The target is the ribonuclease VapC from the Terrabacteria group.

Target sequence: MNFILDTDICIYWLKGNATVRDRFYKAGASEIAISVITIAELFYGAYNSARMNENLGQVETFTNGIDILQLSLVALRKFGEMKSTLQKSGQLITDFDLLIASTAIAENRVLVTNNIKHFDRISELKLENWLLA

Starting minibinder sequence: SDEEKIERIIKAIELALKLDLPDDLNVDTLVFMIGMFIKLAKSIVKKGDKKTEKLLKKLLKKYNEEAPTFEKKVKKKEEKNQ

Predicted structure:
């Protein structure tokens, strides 16, 4: 089973959350990726953090070792379709979250997130929450 | 490619081992990342693939050269936090 981690899960992992780290270990690092959107968010968070140098070092180490998914044309087309659909139903989420979701769908990966309620509106999306044992 | 993945892992290990370890650094995360990425690199390498085997040897050599210094830093940090 192939996974893509949402930014919140990456932050829990980096901060030492035992449940997330255990699920990461059981899935196997080779089955896990993050999108370029998550990389941007992790660096933004590090630059805005009180422990900037520590967090930058951890983010750089993490992002250099984990698999990275680019924004494919398939994902970008799916993004446009989903954004239009969600706007018409008054259910919009942020563009960053929607890009992560469309990447997960395009790559046929399970999106791992603690924000299940935000992503449940996207019926095509496979979801897991690794904060739940 | 597998070679590119291992090269990125080598960079990740280099970054982790060279980090300055002030009193407030979360050393447990760095230790965990190093172990995980070494295991990942070993899982990528295929027997008989000379290119990836060479890269794994390079990674392990670099880790072994820096590991004693890094482990001393971790032990000093753990003693201070106890």
């Amino acid at each position: 089973m192939n996974f893509i981690l949402d930014t919140d899960i990456c932050i829990y992992w980096l901060k030492g959350n035992a449940t997330v780290r255990d699920r990461f270990y059981k899935a196997g690092a080779s089955e896990i990726a993050i999108s370029v959107i998550t990389i941007a968010e992790l660096f933004y968070g590090a630059y805005n953090s009180a422990r900037m140098n520590e967090n930058l070092g951890q983010v750089e180490t993490f992002t250099n070792g984990i698999d990275i998914l680019q924004l494919s044309l398939v994902a970008l087309r799916k993004f446009g379709e989903m954004k239009s659909t969600l706007q018409k139903s008054g259910q919009l989420i942020t563009d960053f979250d929607l890009l992560i979701a469309s990447t997960a769908i395009a790559e046929n990966r399970v999106l791992v997130t603690n924000n299940i309620k935000h992503f449940d509106r996207i019926s095509e999306l496979k979801l897991e929450n690794w904060l739940l044992a | 490619s597998d070679e590119e993945k291992i090269e990125r892992i080598i960079k990740a290990i280099e970054l982790a081992l060279k980090l300055d370890l002030p009193d407030d650094l979360n050393v447990d995360t760095l230790v965990f990342m190093i172990g995980m990425f070494i295991k990942l690199a070993k899982s990528i390498v295929k027997k008989g693939d000379k290119k990836t085997e060479k890269l794994l040897k390079k990674l392990l050599k670099k880790y072994n050269e820096e590991a004693p210094t890094f482990e001393k830093k971790v032990k000093k940090k753990e003693e201070k936090n106890q």

All structures and binding effects described here are computed predictions, not experimental measurements.

## Mutant 1

Suppose someone swaps p.Leu30His into the binder. Would that be an upgrade for binding? No, a predicted downgrade. Leu30, in helix 2, only grazes target Gln58 and Thr61, yet with histidine the binder cannot be placed reliably. Such light contacts do not explain the loss. The starting design stays.

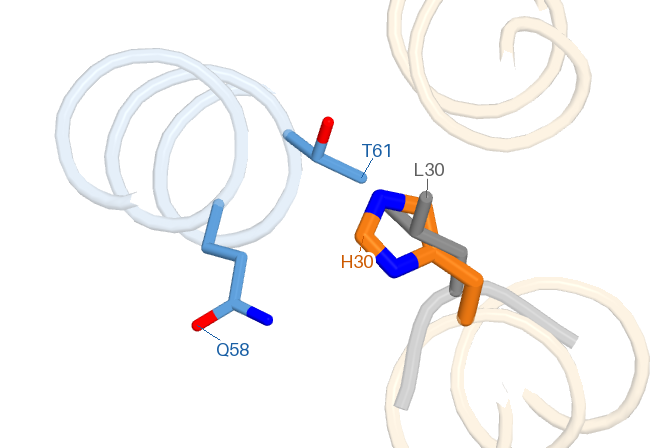
p.Leu30His near target Gln58 and Thr61, with the old side chain gray, the new one orange and target residues blue. Dashes in these pictures mark polar contacts in a single prediction; some don't hold up in repeat predictions, and the text doesn't count them.

## Mutant 2

Is binding preserved, improved, or reduced following p.Lys11His with p.Asp24Gln? Reduced, by prediction. Binder Lys11, in helix 1, rests against target Asn64, while loop residue Asp24 forms a salt bridge with target Arg51, close to the like-charged Glu54. The mutant's placement is uncertain. Losing the salt bridge may matter, but neither mutation is tested alone, and both are dropped.

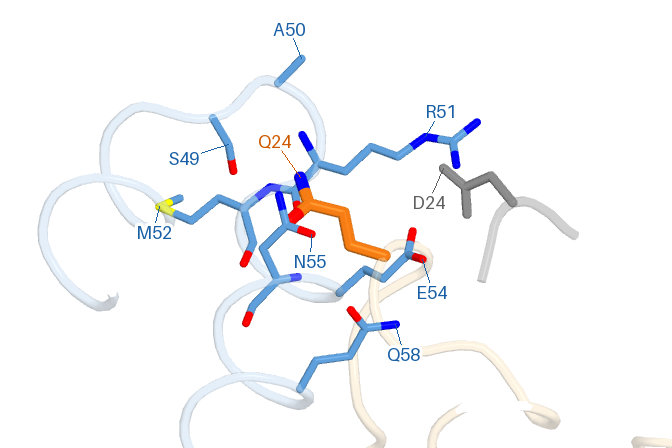
p.Asp24Gln laid onto the earlier design's pose, near target Arg51, Glu54 and Asn55.

## Mutant 3

Does p.Leu19Tyr strengthen binding to the target? No, predicted binding gets weaker. Leu19, in the binder's loop, lies against target Gly57, and tyrosine yields no dependable complex. Its larger ring may fit poorly so near the target's helix backbone. Leucine stays.

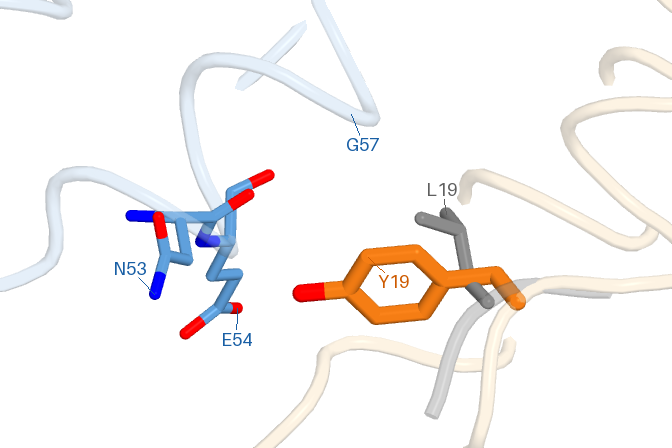
p.Leu19Tyr beside target Asn53, Glu54 and Gly57.

## Mutant 4

Is p.Met36Ile a gain-of-affinity substitution? No, computed affinity is essentially unchanged. From binder helix 2, Met36 reaches target Trp13, Phe24 and Ala29, whereas the shorter isoleucine meets only Phe24. This suggests that methionine's extra reach adds little. The mutation is not kept.

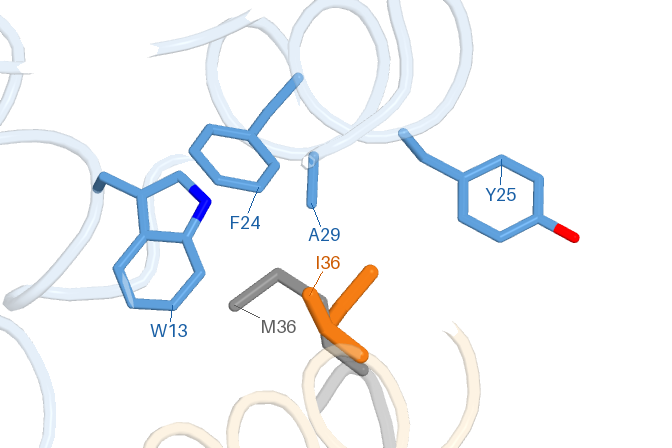
p.Met36Ile among target Trp13, Phe24 and Ala29.

## Mutant 5

Would swapping in p.Leu15Ser be an upgrade for binding? No, a large predicted downgrade. Leu15, in binder helix 1, leans on target Glu60, and serine leaves the binding position unresolved. A small polar group probably cannot replace leucine's nonpolar packing. The starting design remains the best design so far.

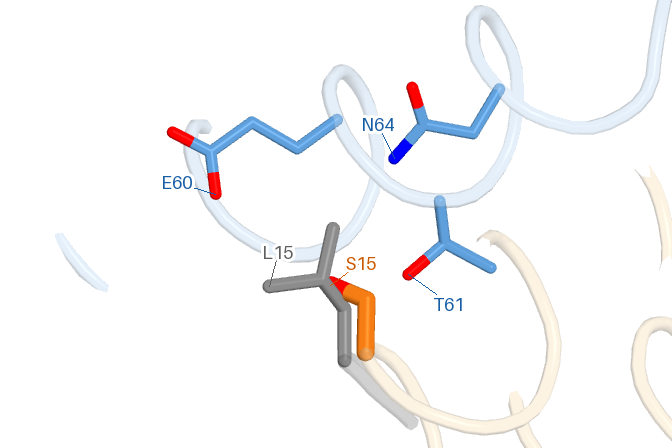
p.Leu15Ser facing target Glu60, Thr61 and Asn64.

## Mutant 6

Is binding preserved, improved, or reduced following p.Arg8Met with p.Leu15Ile? Greatly reduced, as modelled. Arg8, in binder helix 1, hydrogen-bonds to the target backbone at Thr63, Asn64 and Ile66 and lies against Asn64 and Ile68. Methionine's side chain cannot donate those bonds, and isoleucine reshapes the surface facing target Glu60. No reliable complex emerges, the blame cannot be divided, and both are discarded.

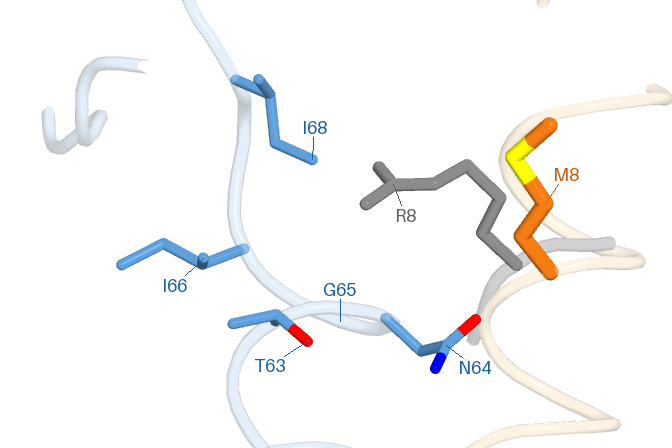
p.Arg8Met laid onto the earlier design's pose, near target Thr63, Asn64 and Ile66.

## Mutant 7

Does p.Leu25Val strengthen binding? Yes, it is predicted to. Leucine and valine at this binder loop position both sit against target Glu54, so the contacts do not explain the gain; a compact side chain may simply suit the loop. This becomes the best design so far.

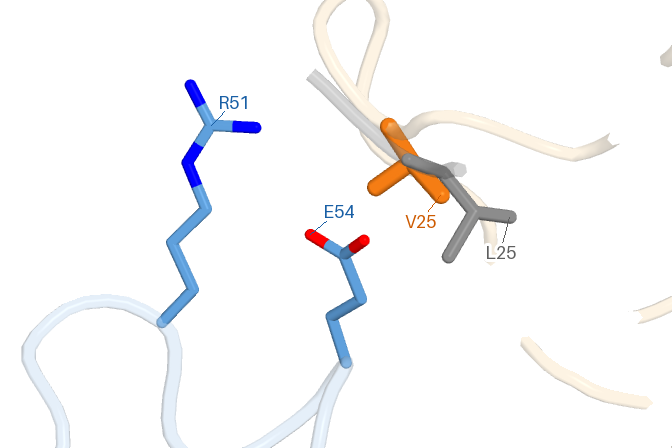
p.Leu25Val beside target Arg51 and Glu54.

## Mutant 8

Is p.Arg8Asn a gain-of-affinity substitution? No, it reduces predicted affinity. Asparagine merely brushes target Asn64, giving up arginine's backbone hydrogen bonds and its contact with target Ile68. Although it can donate hydrogen bonds, it seems too short to deliver them here. Arginine stays.

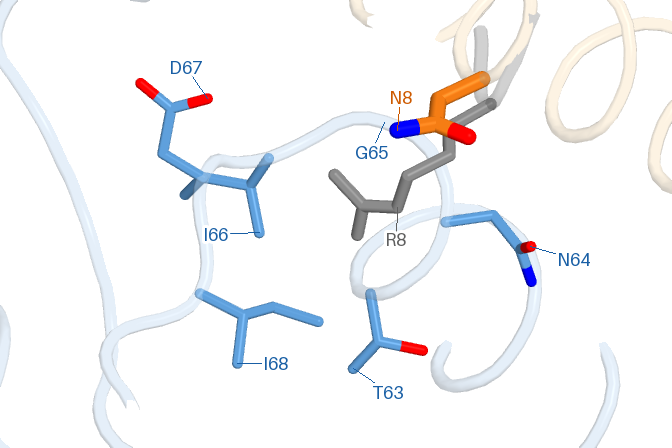
p.Arg8Asn opposite target Thr63 through Ile68.

## Mutant 9

Suppose someone introduces p.Arg8Thr. Would that be an upgrade? No, a steep downgrade in computed binding. The binder has no trustworthy placement, and short, branched threonine presumably cannot span the distance to the target backbone as arginine does. The mutation is dropped.

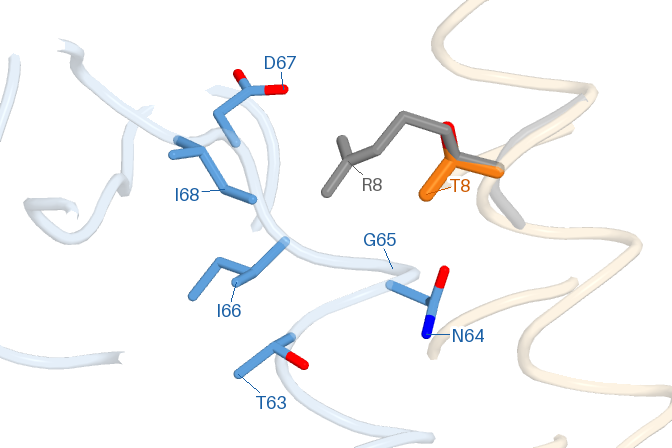
p.Arg8Thr laid onto the earlier design's pose, opposite target Thr63 through Ile68.

## Mutant 10

Is binding preserved, improved, or reduced following p.Ile9Leu with p.Thr29Val? Sharply reduced, by prediction. Binder Ile9, in helix 1, only skims target Asn64 and Gly65. Thr29, in helix 2, touches target Leu14 and Gln58 and hydrogen-bonds to Arg21 and the Leu14 backbone. Valine lacks threonine's hydroxyl, which may explain why the complex becomes uncertain, though the new leucine could contribute. Neither is kept.

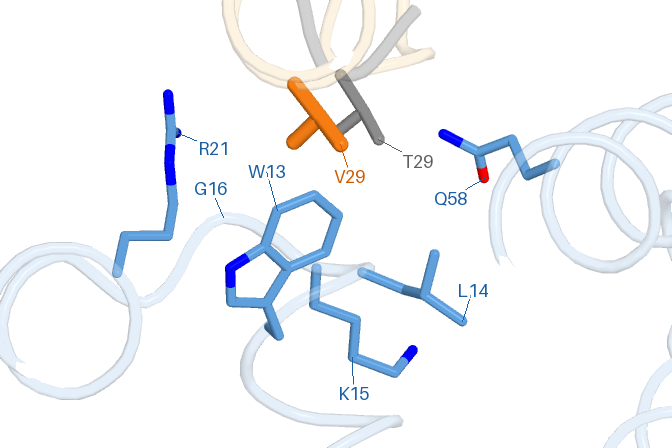
p.Thr29Val near target Leu14, Arg21 and Gln58.

## Mutant 11

Does p.Pro22Gly strengthen binding? Yes, modelled binding gets stronger. Pro22, in the binder's loop, has no consistent target contact, whereas glycine makes a backbone hydrogen bond with target Glu54. Binder Asp23 gains a salt bridge to target Arg51 as Asp24 loses its own, and hydrogen bonds from binder Thr29 and Lys39 to target Leu14 and Tyr25 disappear. Glycine's flexibility plausibly lets the loop settle differently. The mutation is carried forward with Val25.

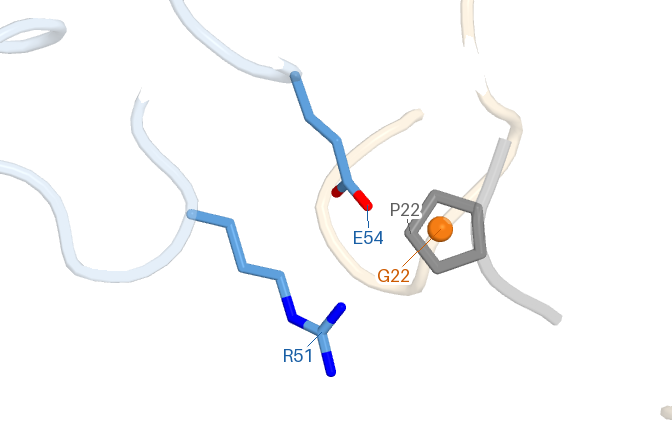
p.Pro22Gly near target Arg51 and Glu54, with the old binder laid onto the new pose.

## Mutant 12

Is p.Met36Ala with p.Leu40Lys a gain-of-affinity pair? Yes, predicted affinity improves greatly. In binder helix 2, alanine gives up target Trp13 and barely reaches Phe24 and Ala29. Where Leu40 touches only target Ser30, lysine adds packing against Ala29, a hydrogen bond to the Gly65 backbone and a salt bridge with Asp67. Binder Ser43 also gains a hydrogen bond to target Ser30. Lysine appears well matched to this polar patch, but neither mutation can be credited alone. Both join the best design so far.

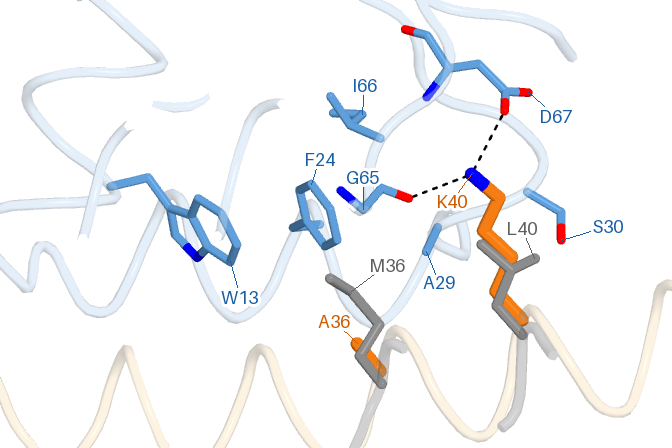
p.Leu40Lys and p.Met36Ala with target Phe24, Ala29, Ser30, Gly65 and Asp67.

## Mutant 13

Would swapping in p.Val25Phe be an upgrade for binding? No, a predicted downgrade. Both side chains meet target Glu54 and Gln58, but binder Asp23 loses its salt bridge to target Arg51, even as binder Arg8 and Thr29 gain hydrogen bonds. The bulky ring may displace the loop, consistent with valine also outdoing leucine. Valine stays.

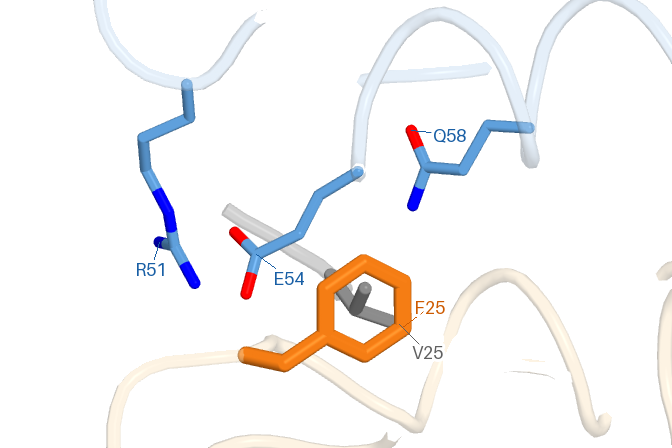
p.Val25Phe near target Arg51, Glu54 and Gln58, with the old binder laid onto the new pose.

## Mutant 14

Is binding preserved, improved, or reduced following p.Asp23Glu? Preserved, as computed. Either acid in the binder's loop lies against target Arg51 and forms a salt bridge with it, suggesting that the extra length matters little. Aspartate is retained.

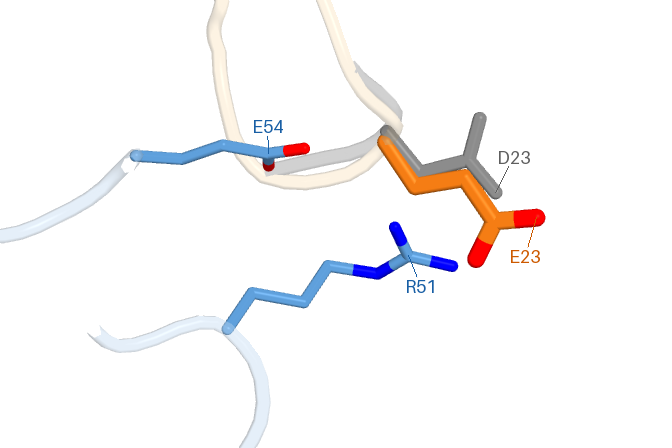
p.Asp23Glu beside target Arg51 and Glu54.

## Mutant 15

Does p.Phe32Met strengthen binding? No, predicted binding stays about the same. Phe32, in binder helix 2, covers target Trp13, Arg21, Phe24 and Tyr25, while methionine keeps only Arg21 and Tyr25. A flexible nonpolar chain apparently suffices, but the mutation is not adopted.

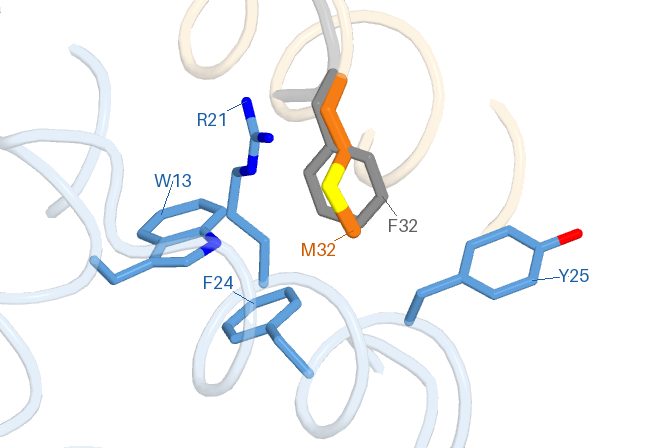
p.Phe32Met among target Trp13, Arg21, Phe24 and Tyr25.

## Mutant 16

Is p.Leu15Lys a gain-of-affinity substitution? No, it greatly reduces modelled affinity. Lysine keeps leucine's contact with target Glu60, adds a salt bridge to it, and reaches Gly57 and Thr61, so the contacts do not explain the loss. Partly burying a charge may cost more than it returns; serine's result likewise suggests a nonpolar preference. Leucine stays.

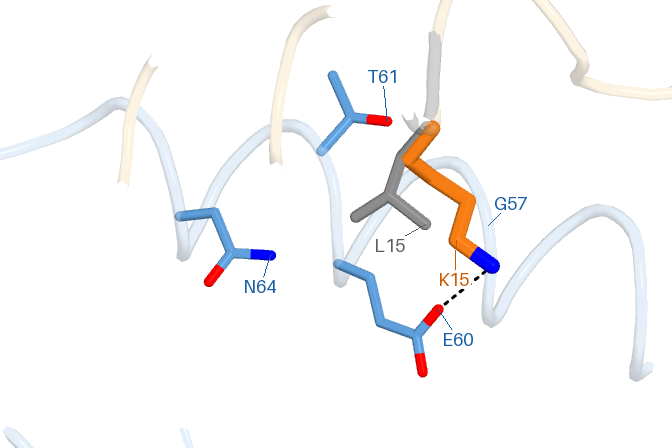
p.Leu15Lys facing target Gly57, Glu60 and Thr61.

## Mutant 17

Suppose someone swaps in p.Arg8Glu. Would that be an upgrade? No, a large downgrade in predicted binding. Glutamate only grazes target Asn64, losing the backbone hydrogen bonds to Thr63 and Ile66 and the packing against Ile68. Gains at binder Thr29 and Met33 do not compensate. Like the other replacements here, it probably lacks the needed combination of reach and hydrogen-bond donors. Arginine stays.

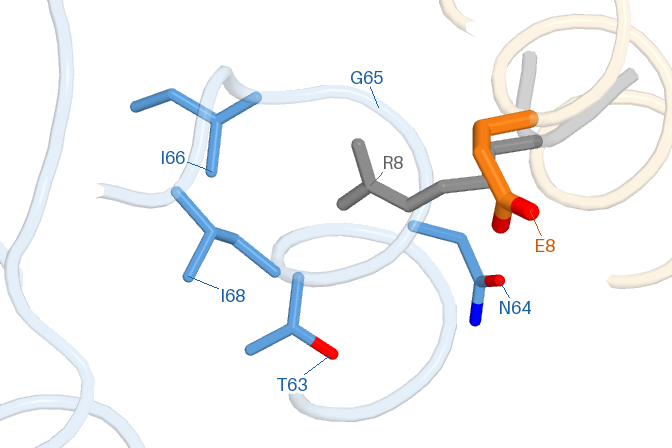
p.Arg8Glu opposite target Thr63, Asn64, Ile66 and Ile68.

## The resulting design

Mutant 12 is the best overall. It carries p.Pro22Gly, p.Leu25Val, p.Met36Ala and p.Leu40Lys, and is predicted to bind far better than the start, in a confidently modelled complex.

Final sequence: SDEEKIERIIKAIELALKLDLGDDVNVDTLVFMIGAFIKKAKSIVKKGDKKTEKLLKKLLKKYNEEAPTFEKKVKKKEEKNQ

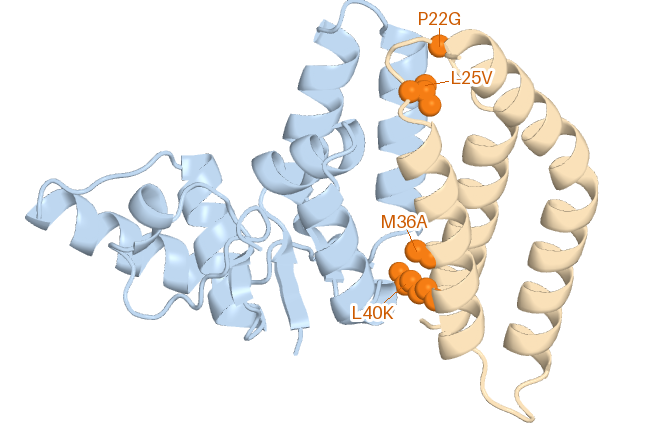
The whole final complex, with the target pale blue, the binder pale orange and side chains that differ from the start as orange spheres.

## What this target wants

On binder helix 1, the predictions favor arginine at position 8, reaching the target backbone at Thr63 and Ile66, and nonpolar leucine at 15. In the loop, they favor glycine at 22 and compact valine at 25, with acids at 23 and 24 facing target Arg51.

On helix 2, binder Thr29, Phe32, Met33 and Phe37 cover the surface around target Trp13 and Phe62, and position 32 tolerates methionine. Small Ala36 and positively charged Lys40, which meets target Asp67, are favored as a pair.

The predictions argue against shorter or acidic residues at binder position 8, serine or lysine at 15, aromatic bulk at 19 or 25, and histidine at 30. Replacing Asp24 or Thr29 also looks risky, although each is tested only alongside another mutation.